# Nanobody substitutions at the surface of glycine cleavage H-protein

The nanobody covers a patch of strands and adjoining loops on glycine cleavage H-protein from Lactobacillaceae, where acidic side chains lie among hydrophobic ones.

Target sequence: MDNEMSYFWQEKLANGHTRIGLNDTGRQETGDIAFIDFPDNLKRLQIGQTLLSLESDKTVLELPAPITGELVQINPRLKTHPADLNSSDPAKNWIAEVK

Starting nanobody: QVQLQESGGGLVQAGGSLRLSCAASGGNVITSYMAWFRQAPGKAREFAAGIRRSGSRTDYEDSVKGRFTISRDNAKNTMYLQMNSLKPEDTAVYYCAAPRLFRLSGKITEEQFDYWGKGTQVTVSS

Backbone model:
């Protein structure tokens, strides 16, 4: 059942890191996002384990990580500006970078 | 995987109060929505109360509104159910539950929930 795995885009960066973010399908399925939270002390992503929690006008959802890797950073704006995930701009709708 | 563990059940006289807790644990645990269901003897398991992680909305079954209060402490990954003015018909096994995806419209049913605790017994004597 992991339709939520298809909610992410992935991009390999020039430094070899991989960014992940919310794609068009994910934005359509989640609705207008008003709240985002991350696990405490998140250091590593593992495929299928929870990456983030979000709440929208349509749903509450725990999204699983689509990749495994060491966490370099979480998008620092998301907890205070959750609507960035609703943008079609990858510079705004990215979630995490891993190596 | 999210693991849920209830506590706080027991025997109480009608009119009394009881506070249930549900601790969530697991690897990268967070719970976007948490709920209490209850199952009276010989009955189907039914929704009682639910709460978002943000605390922005609480949901209650009509028969418990005004008597039960759901809350959560996200720092402890724990949900609470304060049950006041208890009646014999509140006698049930109370289950903590959490979904991966929860739609905010329609009737809240157990099929929407992926993770379940083992339950805690609440018995209200007359």
């Amino acid at each position: 059942m992991d339709n939520e795995m298809s909610y992410f885009w992935q991009e390999k960066l020039a430094n070899g890191h991989t960014r992940i973010g919310l794609n068009d399908t994910g934005r359509q399925e989640t609705g207008d996002i008003a709240f985002i939270d991350f696990p405490d002390n998140l250091k590593r992503l593992q495929i299928g384990q929870t990456l983030l929690s979000l709440e929208s006008d349509k749903t509450v959802l725990e999204l699983p990580a689509p990749i495994t890797g060491e966490l370099v950073q979480i998008n620092p704006r998301l907890k205070t500006h959750p609507a960035d995930l609703n943008s079609s701009d990858p510079a705004k709708n990215w979630i995490a970078e891993v190596k | 995987q999210v693991q849920l563990q209830e506590s706080g059940g027991g025997l109480v006289q009608a009119g009394g109060s009881l506070r249930l807790s549900c601790a969530a644990s697991g690897g990268n645990v967070i719970t976007s929505y948490m709920a209490w269901f209850r199952q009276a003897p010989g009955k189907a398991r039914e929704f009682a109360a639910g709460i978002r992680r943000s605390g922005s909305r609480t949901d209650y079954e009509d028969s418990v509104k005004g008597r039960f209060t759901i809350s959560r402490d996200n720092a402890k990954n724990t949900m609470y159910l304060q049950m006041n003015s208890l009646k014999p018909e509140d006698t049930a096994v109370y289950y903590c539950a959490a979904p991966r995806l929860f739609r905010l419209s329609g009737k809240i049913t157990e099929e929407q929930f992926d993770y379940w605790g083992k339950g805690t017994q609440v018995t209200v004597s007359s």

All structures are modeled, and each binding outcome is a prediction drawn from them rather than a measurement. Numbering is sequential along each chain, and residues belong to the nanobody unless marked as the target's. Each candidate derives from, and is compared with, the best design so far, called the incumbent.

## T31S and F102R

The predicted binding call for T31S with F102R is a loss. In the incumbent, the backbone of CDR1 Thr31 hydrogen-bonds to target Glu62, while CDR3 Phe102 pairs backbones with target Val60 and rests against it. Both substitutions remove nonpolar surface, but the candidate cannot be placed reliably, so its contacts are unknown.

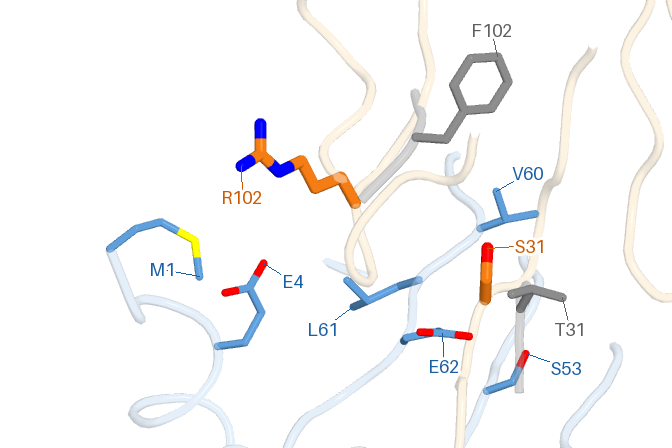
T31S and F102R, with old side chains in gray, new ones in orange, and target residues including Val60 and Glu62 in blue. Dashes in these pictures mark polar contacts in a single prediction; a bond that most other predictions lack is treated as absent in the text.

## N28T and R100K

With N28T and R100K, predicted binding deteriorates. CDR1 Asn28 lies against target Pro39 and hydrogen-bonds to the backbone of target Thr50, and CDR3 Arg100 pairs backbones with target Glu62. The substitutions preserve polarity and charge, yet no dependable complex emerges to explain the loss.

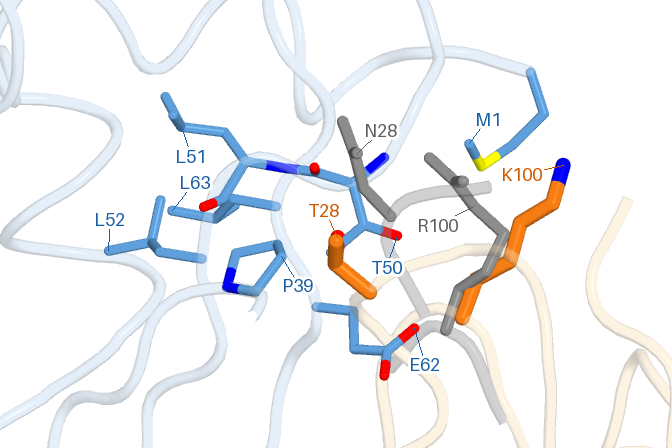
N28T and R100K near target Pro39, Thr50 and Glu62.

## Y33I and S54D

The Y33I and S54D substitutions reduce predicted affinity. CDR1 Tyr33 contacts target Val60, while CDR2 Ser54 touches target Phe35 and hydrogen-bonds to target Glu55. The new arrangement is uncertain, but an aspartate could repel that glutamate.

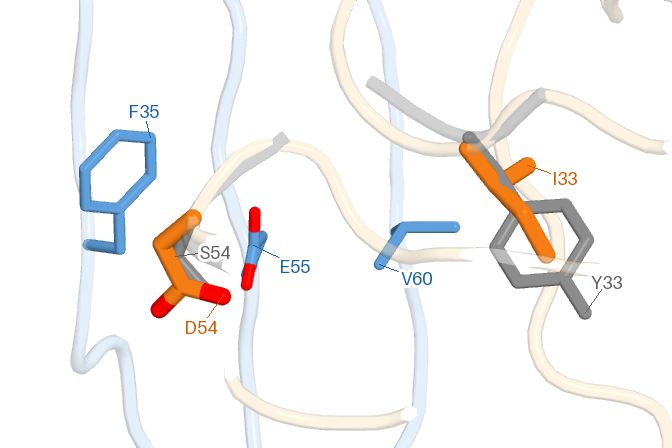
Y33I and S54D beside target Phe35, Glu55 and Val60.

## R52I and S54E

The computed call for R52I with S54E is a loss. CDR2 Arg52 forms a salt bridge with target Glu55, which also bonds to Ser54. Removing a positive charge and adding a negative one here plausibly creates repulsion, though no trustworthy model confirms it.

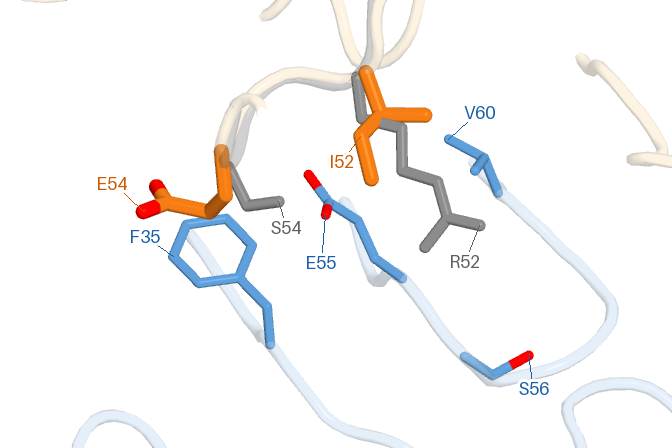
R52I and S54E near target Phe35, Glu55 and Val60.

## I30V and S32D

With I30V and S32D in CDR1, modeled binding weakens. Ile30 nestles among target Phe38, Pro39, Thr50, Leu52 and Ser53, and Ser32 hydrogen-bonds to target Ser53, Leu61 and Glu62. The new contacts are unresolved, but valine may underfill its site and aspartate may repel target Glu62.

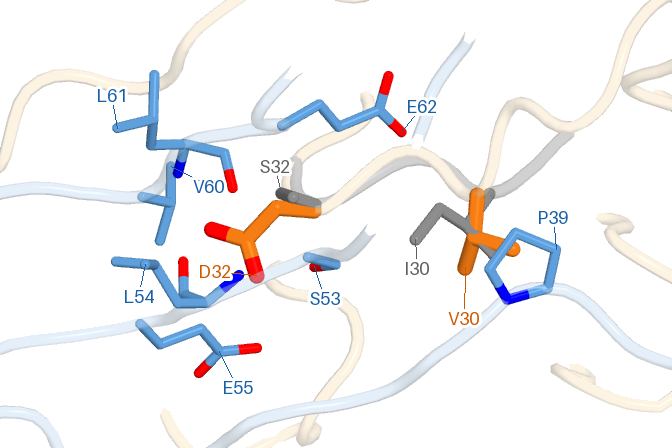
I30V and S32D with target Pro39, Ser53, Leu61 and Glu62.

## N28S and R100T

The N28S and R100T substitutions lower expected affinity. Serine may fall short of the bond Asn28 makes to target Thr50, and threonine removes a positive charge near target Glu62. Without a reliable placement, neither explanation can be checked.

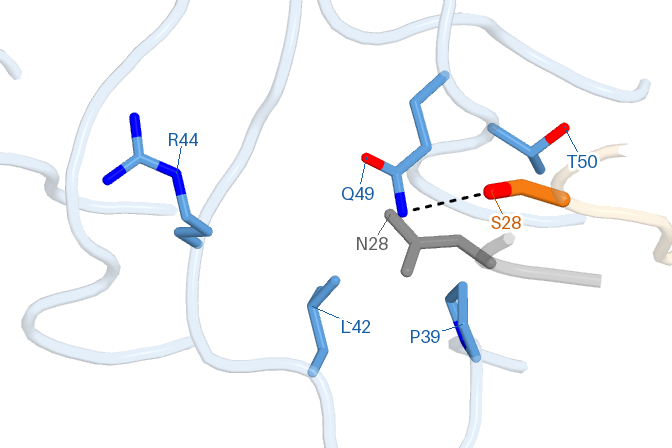
N28S near target Pro39, Gln49 and Thr50.

## Y33L and S54N

The predicted call for Y33L with S54N is a loss. Leucine replaces the ring lying against target Val60, and asparagine enlarges the serine bonded to target Glu55. Charge is unchanged, which suggests a problem of shape, although the candidate's geometry remains uncertain.

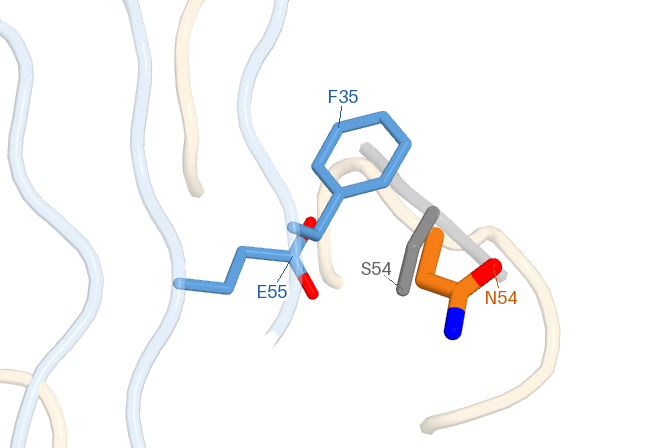
S54N beside target Phe35 and Glu55.

## R52V and R100T

With R52V and R100T, predicted binding improves over the incumbent. Val52 gives up the salt bridge but still rests against target Glu55 and Val60. Thr100 only grazes target Glu62, which now bonds to the backbones of Leu101 and Phe102. Arg103 switches its salt bridge from target Glu29 to target Glu4, while Thr31 and Ser32 lose their bonds to target Glu62 and Ser53, respectively.

The gain may reflect this reseating of CDR3, but neither substitution can be credited alone. Both carry forward.

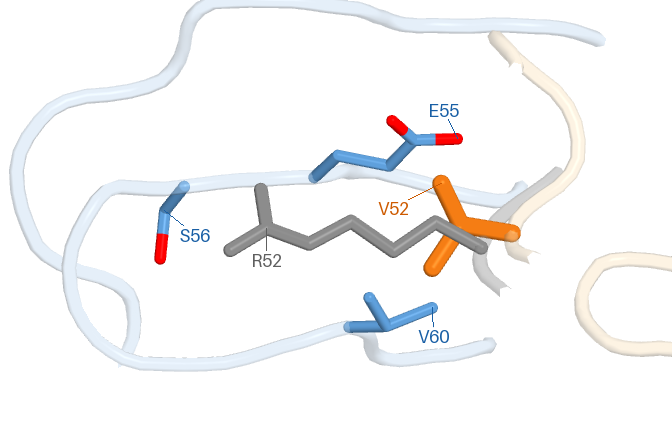
R52V with target Glu55, Ser56 and Val60.

## S32L and R103Y

The S32L and R103Y substitutions sharply reduce predicted affinity. In the new incumbent, Ser32 hydrogen-bonds to target Glu62 and Arg103 pairs with target Glu4. No credible complex results, possibly because leucine lacks the hydroxyl and tyrosine lacks the charge that suit these acidic partners.

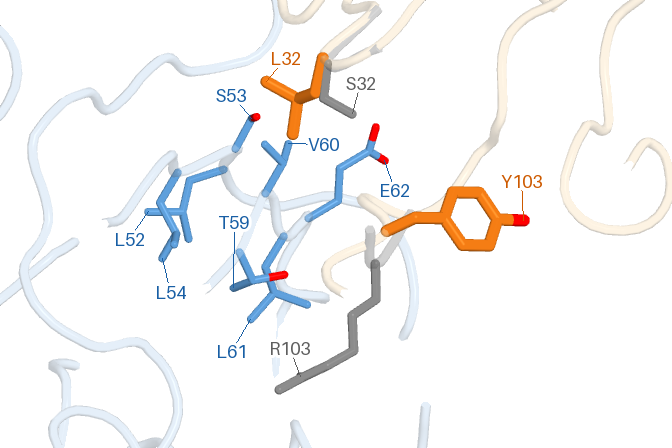
S32L and R103Y near target Ser53, Leu61 and Glu62.

## S54G and L101T

The computed call for S54G with L101T is a large loss. Glycine removes the side chain beside target Phe35 and Glu55, and threonine offers less nonpolar surface than Leu101 presents to target Pro64. Either could loosen the fit, but the new contacts cannot be assigned.

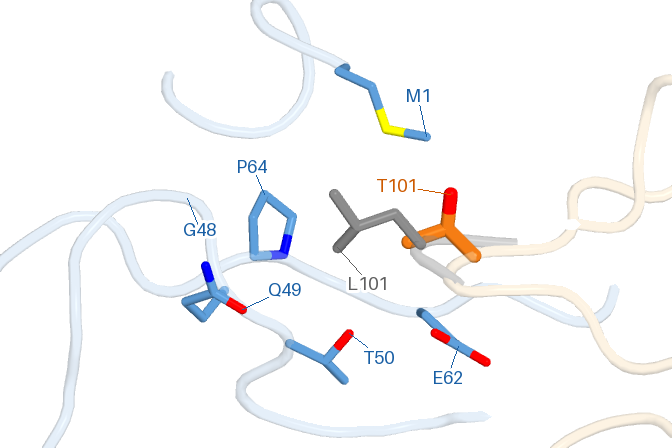
L101T near target Glu62 and Pro64.

## N28T and V52R

With N28T and V52R, modeled binding deteriorates. Asn28 only brushes target Pro39 and Asp40, and Thr28 stays similarly peripheral. The restored Arg52 contacts target Glu55 and Val60 as valine does, without recovering its salt bridge. Its extra bulk may therefore bring no return, although N28T could also contribute.

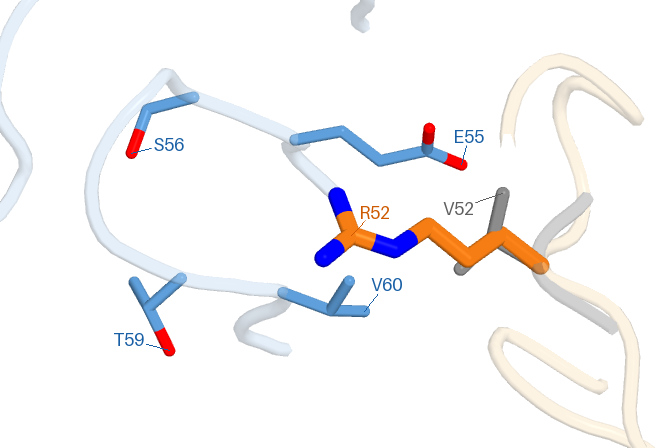
V52R beside target Glu55 and Val60.

## S32H and S54Y

The S32H and S54Y substitutions greatly lower expected affinity. Rings replace the small serines bonded to target Glu62 and Glu55, respectively. Crowding is a reasonable inference, though the candidate has no well-defined position on the target.

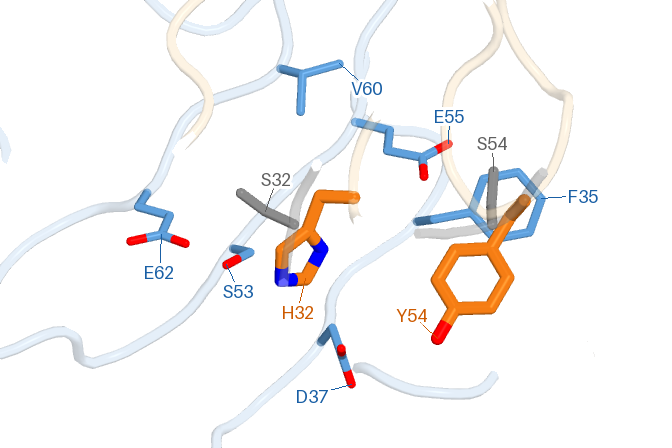
S32H and S54Y with target Phe35, Glu55 and Glu62.

## I30L and F102T

The predicted call for I30L with F102T is a large loss. Leu30 stays against target Phe38, Pro39 and Ser53, trading target Asp37 for target Thr50 and Leu52. Thr102 loses the packing and backbone bond that Phe102 has with target Glu62 and merely skims the strand.

Leu101 keeps contact with target Glu62 but loses its bond, Leu104 leaves target Val60, and Arg103 returns to target Glu29. A loosened CDR3 seems the likelier cause, but it is not isolated.

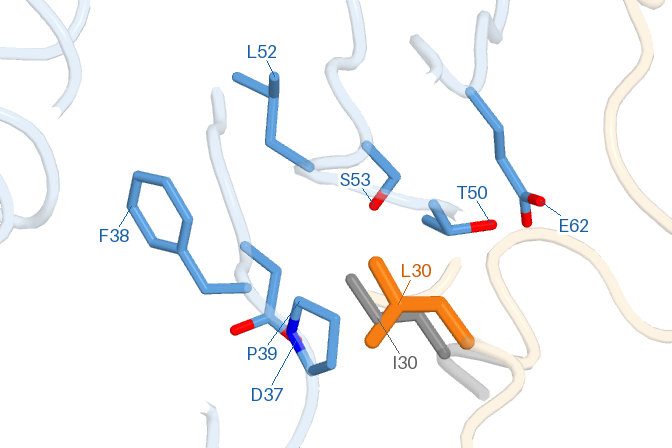
I30L among target Phe38, Pro39, Thr50, Leu52 and Ser53.

## S54R and L104Q

With S54R and L104Q, computed binding deteriorates markedly. CDR3 Leu104 lies against target Val60 and bonds through its backbone to target Thr59 and Val60. Glutamine may suit that nonpolar contact poorly, and arginine may be too large at position 54 despite complementing the charge of target Glu55. The model is too uncertain to decide.

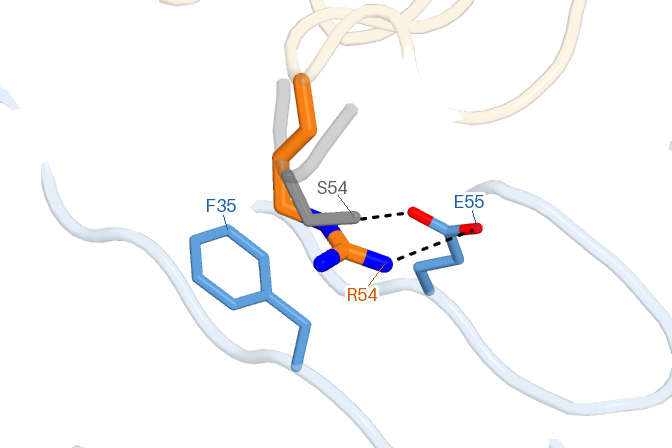
S54R beside target Phe35 and Glu55.

## R53N and S56T

The R53N and S56T substitutions in CDR2 strongly reduce predicted affinity. Arg53 lies against target Phe35 and forms a salt bridge with target Asp37, whereas Ser56 scarcely reaches target Glu55. The new contacts are undetermined, but losing arginine's reach and charge is the more plausible cause.

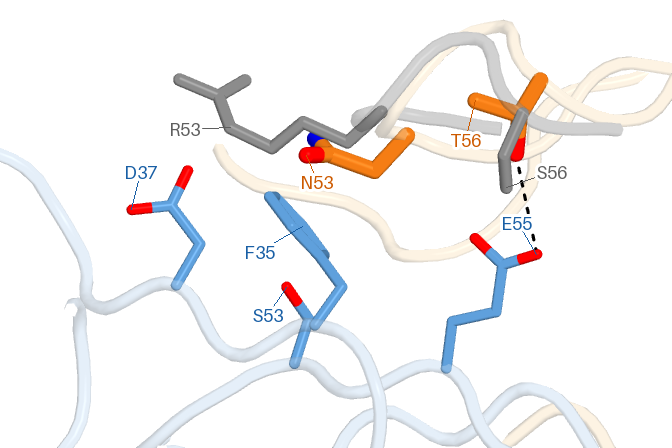
R53N and S56T near target Phe35, Asp37 and Glu55.

## R53Y and S54I

The modeled call for R53Y with S54I is a large loss. Tyrosine cannot reproduce the salt bridge to target Asp37, and isoleucine has no hydroxyl to offer target Glu55. These missing polar contacts may be why no convincing complex appears.

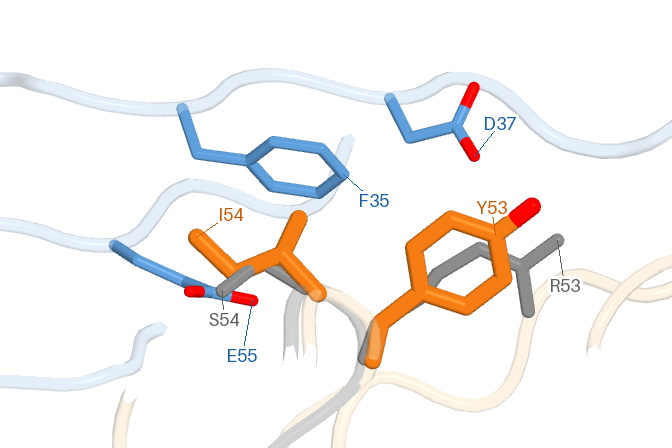
R53Y and S54I with target Phe35, Asp37 and Glu55.

## N28S and L104F

With N28S and L104F, predicted binding weakens. The nanobody shifts, and Ser28 makes fuller contact with target Pro39. Phe104 spreads across target Asp57 through Val60, and its backbone pairing moves from target Val60 to target Lys58.

Ser32 and Leu101 lose bonds to target Glu62, although Ser32 gains bonds to target Ser53 and Leu61. The broader packing apparently does not repay the rearrangement.

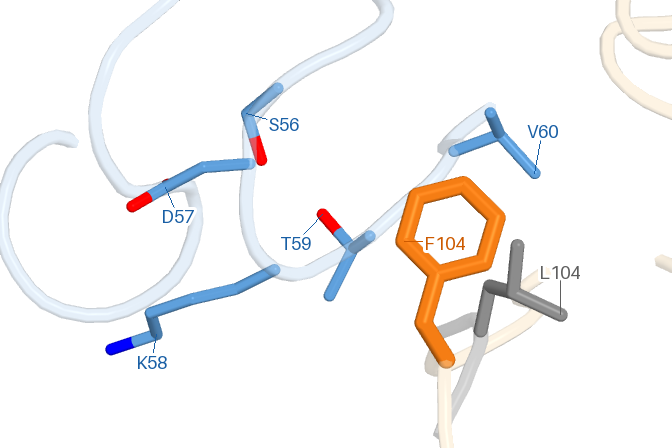
L104F along target Asp57, Lys58, Thr59 and Val60.

## F102R and G106E

The F102R and G106E substitutions in CDR3 enhance predicted affinity. Arg102 pairs backbones with target Val60, replacing the contacts of Phe102 with target Glu62. Position 106 has no persistent target contact before or after.

Asn28 and Ser32 regain bonds to target Thr50 and Ser53, and Ile30 reaches target Glu62. Meanwhile, Ser32 and Leu101 each give up a bond to target Glu62, and Val52 leaves target Val60. These exchanges do not clearly explain the gain. F102R also appears in the losing pair with T31S, so its value may depend on context. Both substitutions carry forward.

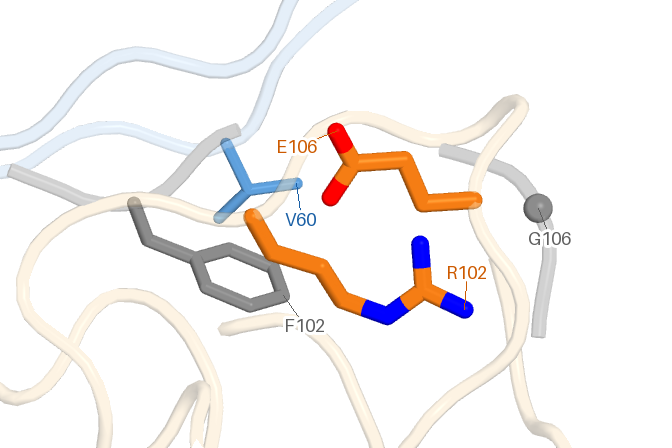
F102R and G106E with target Val60.

## The design with R52V, R100T, F102R and G106E

This incumbent is the best design overall. It is predicted to bind far better than the starting nanobody, with moderate confidence in its modeled interface.

Final sequence: QVQLQESGGGLVQAGGSLRLSCAASGGNVITSYMAWFRQAPGKAREFAAGIVRSGSRTDYEDSVKGRFTISRDNAKNTMYLQMNSLKPEDTAVYYCAAPTLRRLSEKITEEQFDYWGKGTQVTVSS

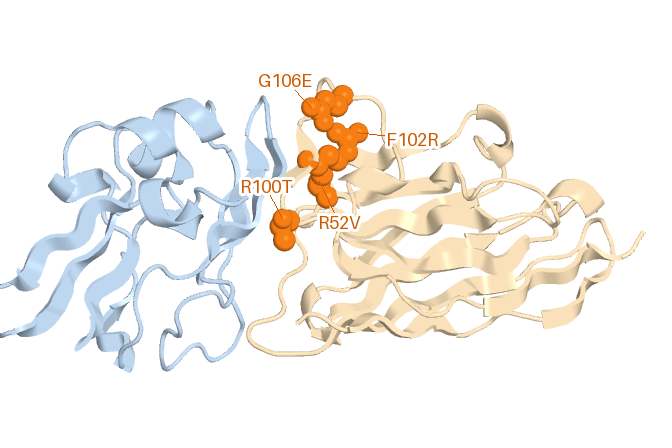
The whole final complex, with the target pale blue, the nanobody pale orange, and side chains that differ from the start as orange spheres.

## What the target wants from a binder

In CDR1, the predictions favor hydrophobic Ile30 against target Phe38 and Pro39, flanked by hydrogen-bonding Asn28, Thr31 and Ser32. In CDR2, they favor compact Val52, long and positive Arg53 at target Phe35 and Asp37, and the small hydroxyl of Ser54 at target Glu55.

CDR3 engages largely through its backbone, with Thr100, Arg102 and Leu104 pairing with target Glu62, Val60 and Lys58. Leu101 and Leu104 add nonpolar packing, and Arg103 supplies a positive charge for target Glu29. The acidic surface does not appear to need arginine everywhere, since the best design lacks it at positions 52 and 100.

The predictions disfavor every candidate that replaces Ser32, Arg53 or Ser54, which argues especially against adding bulk or negative charge at those serines. Because all substitutions come in pairs, these preferences for single positions remain inferences.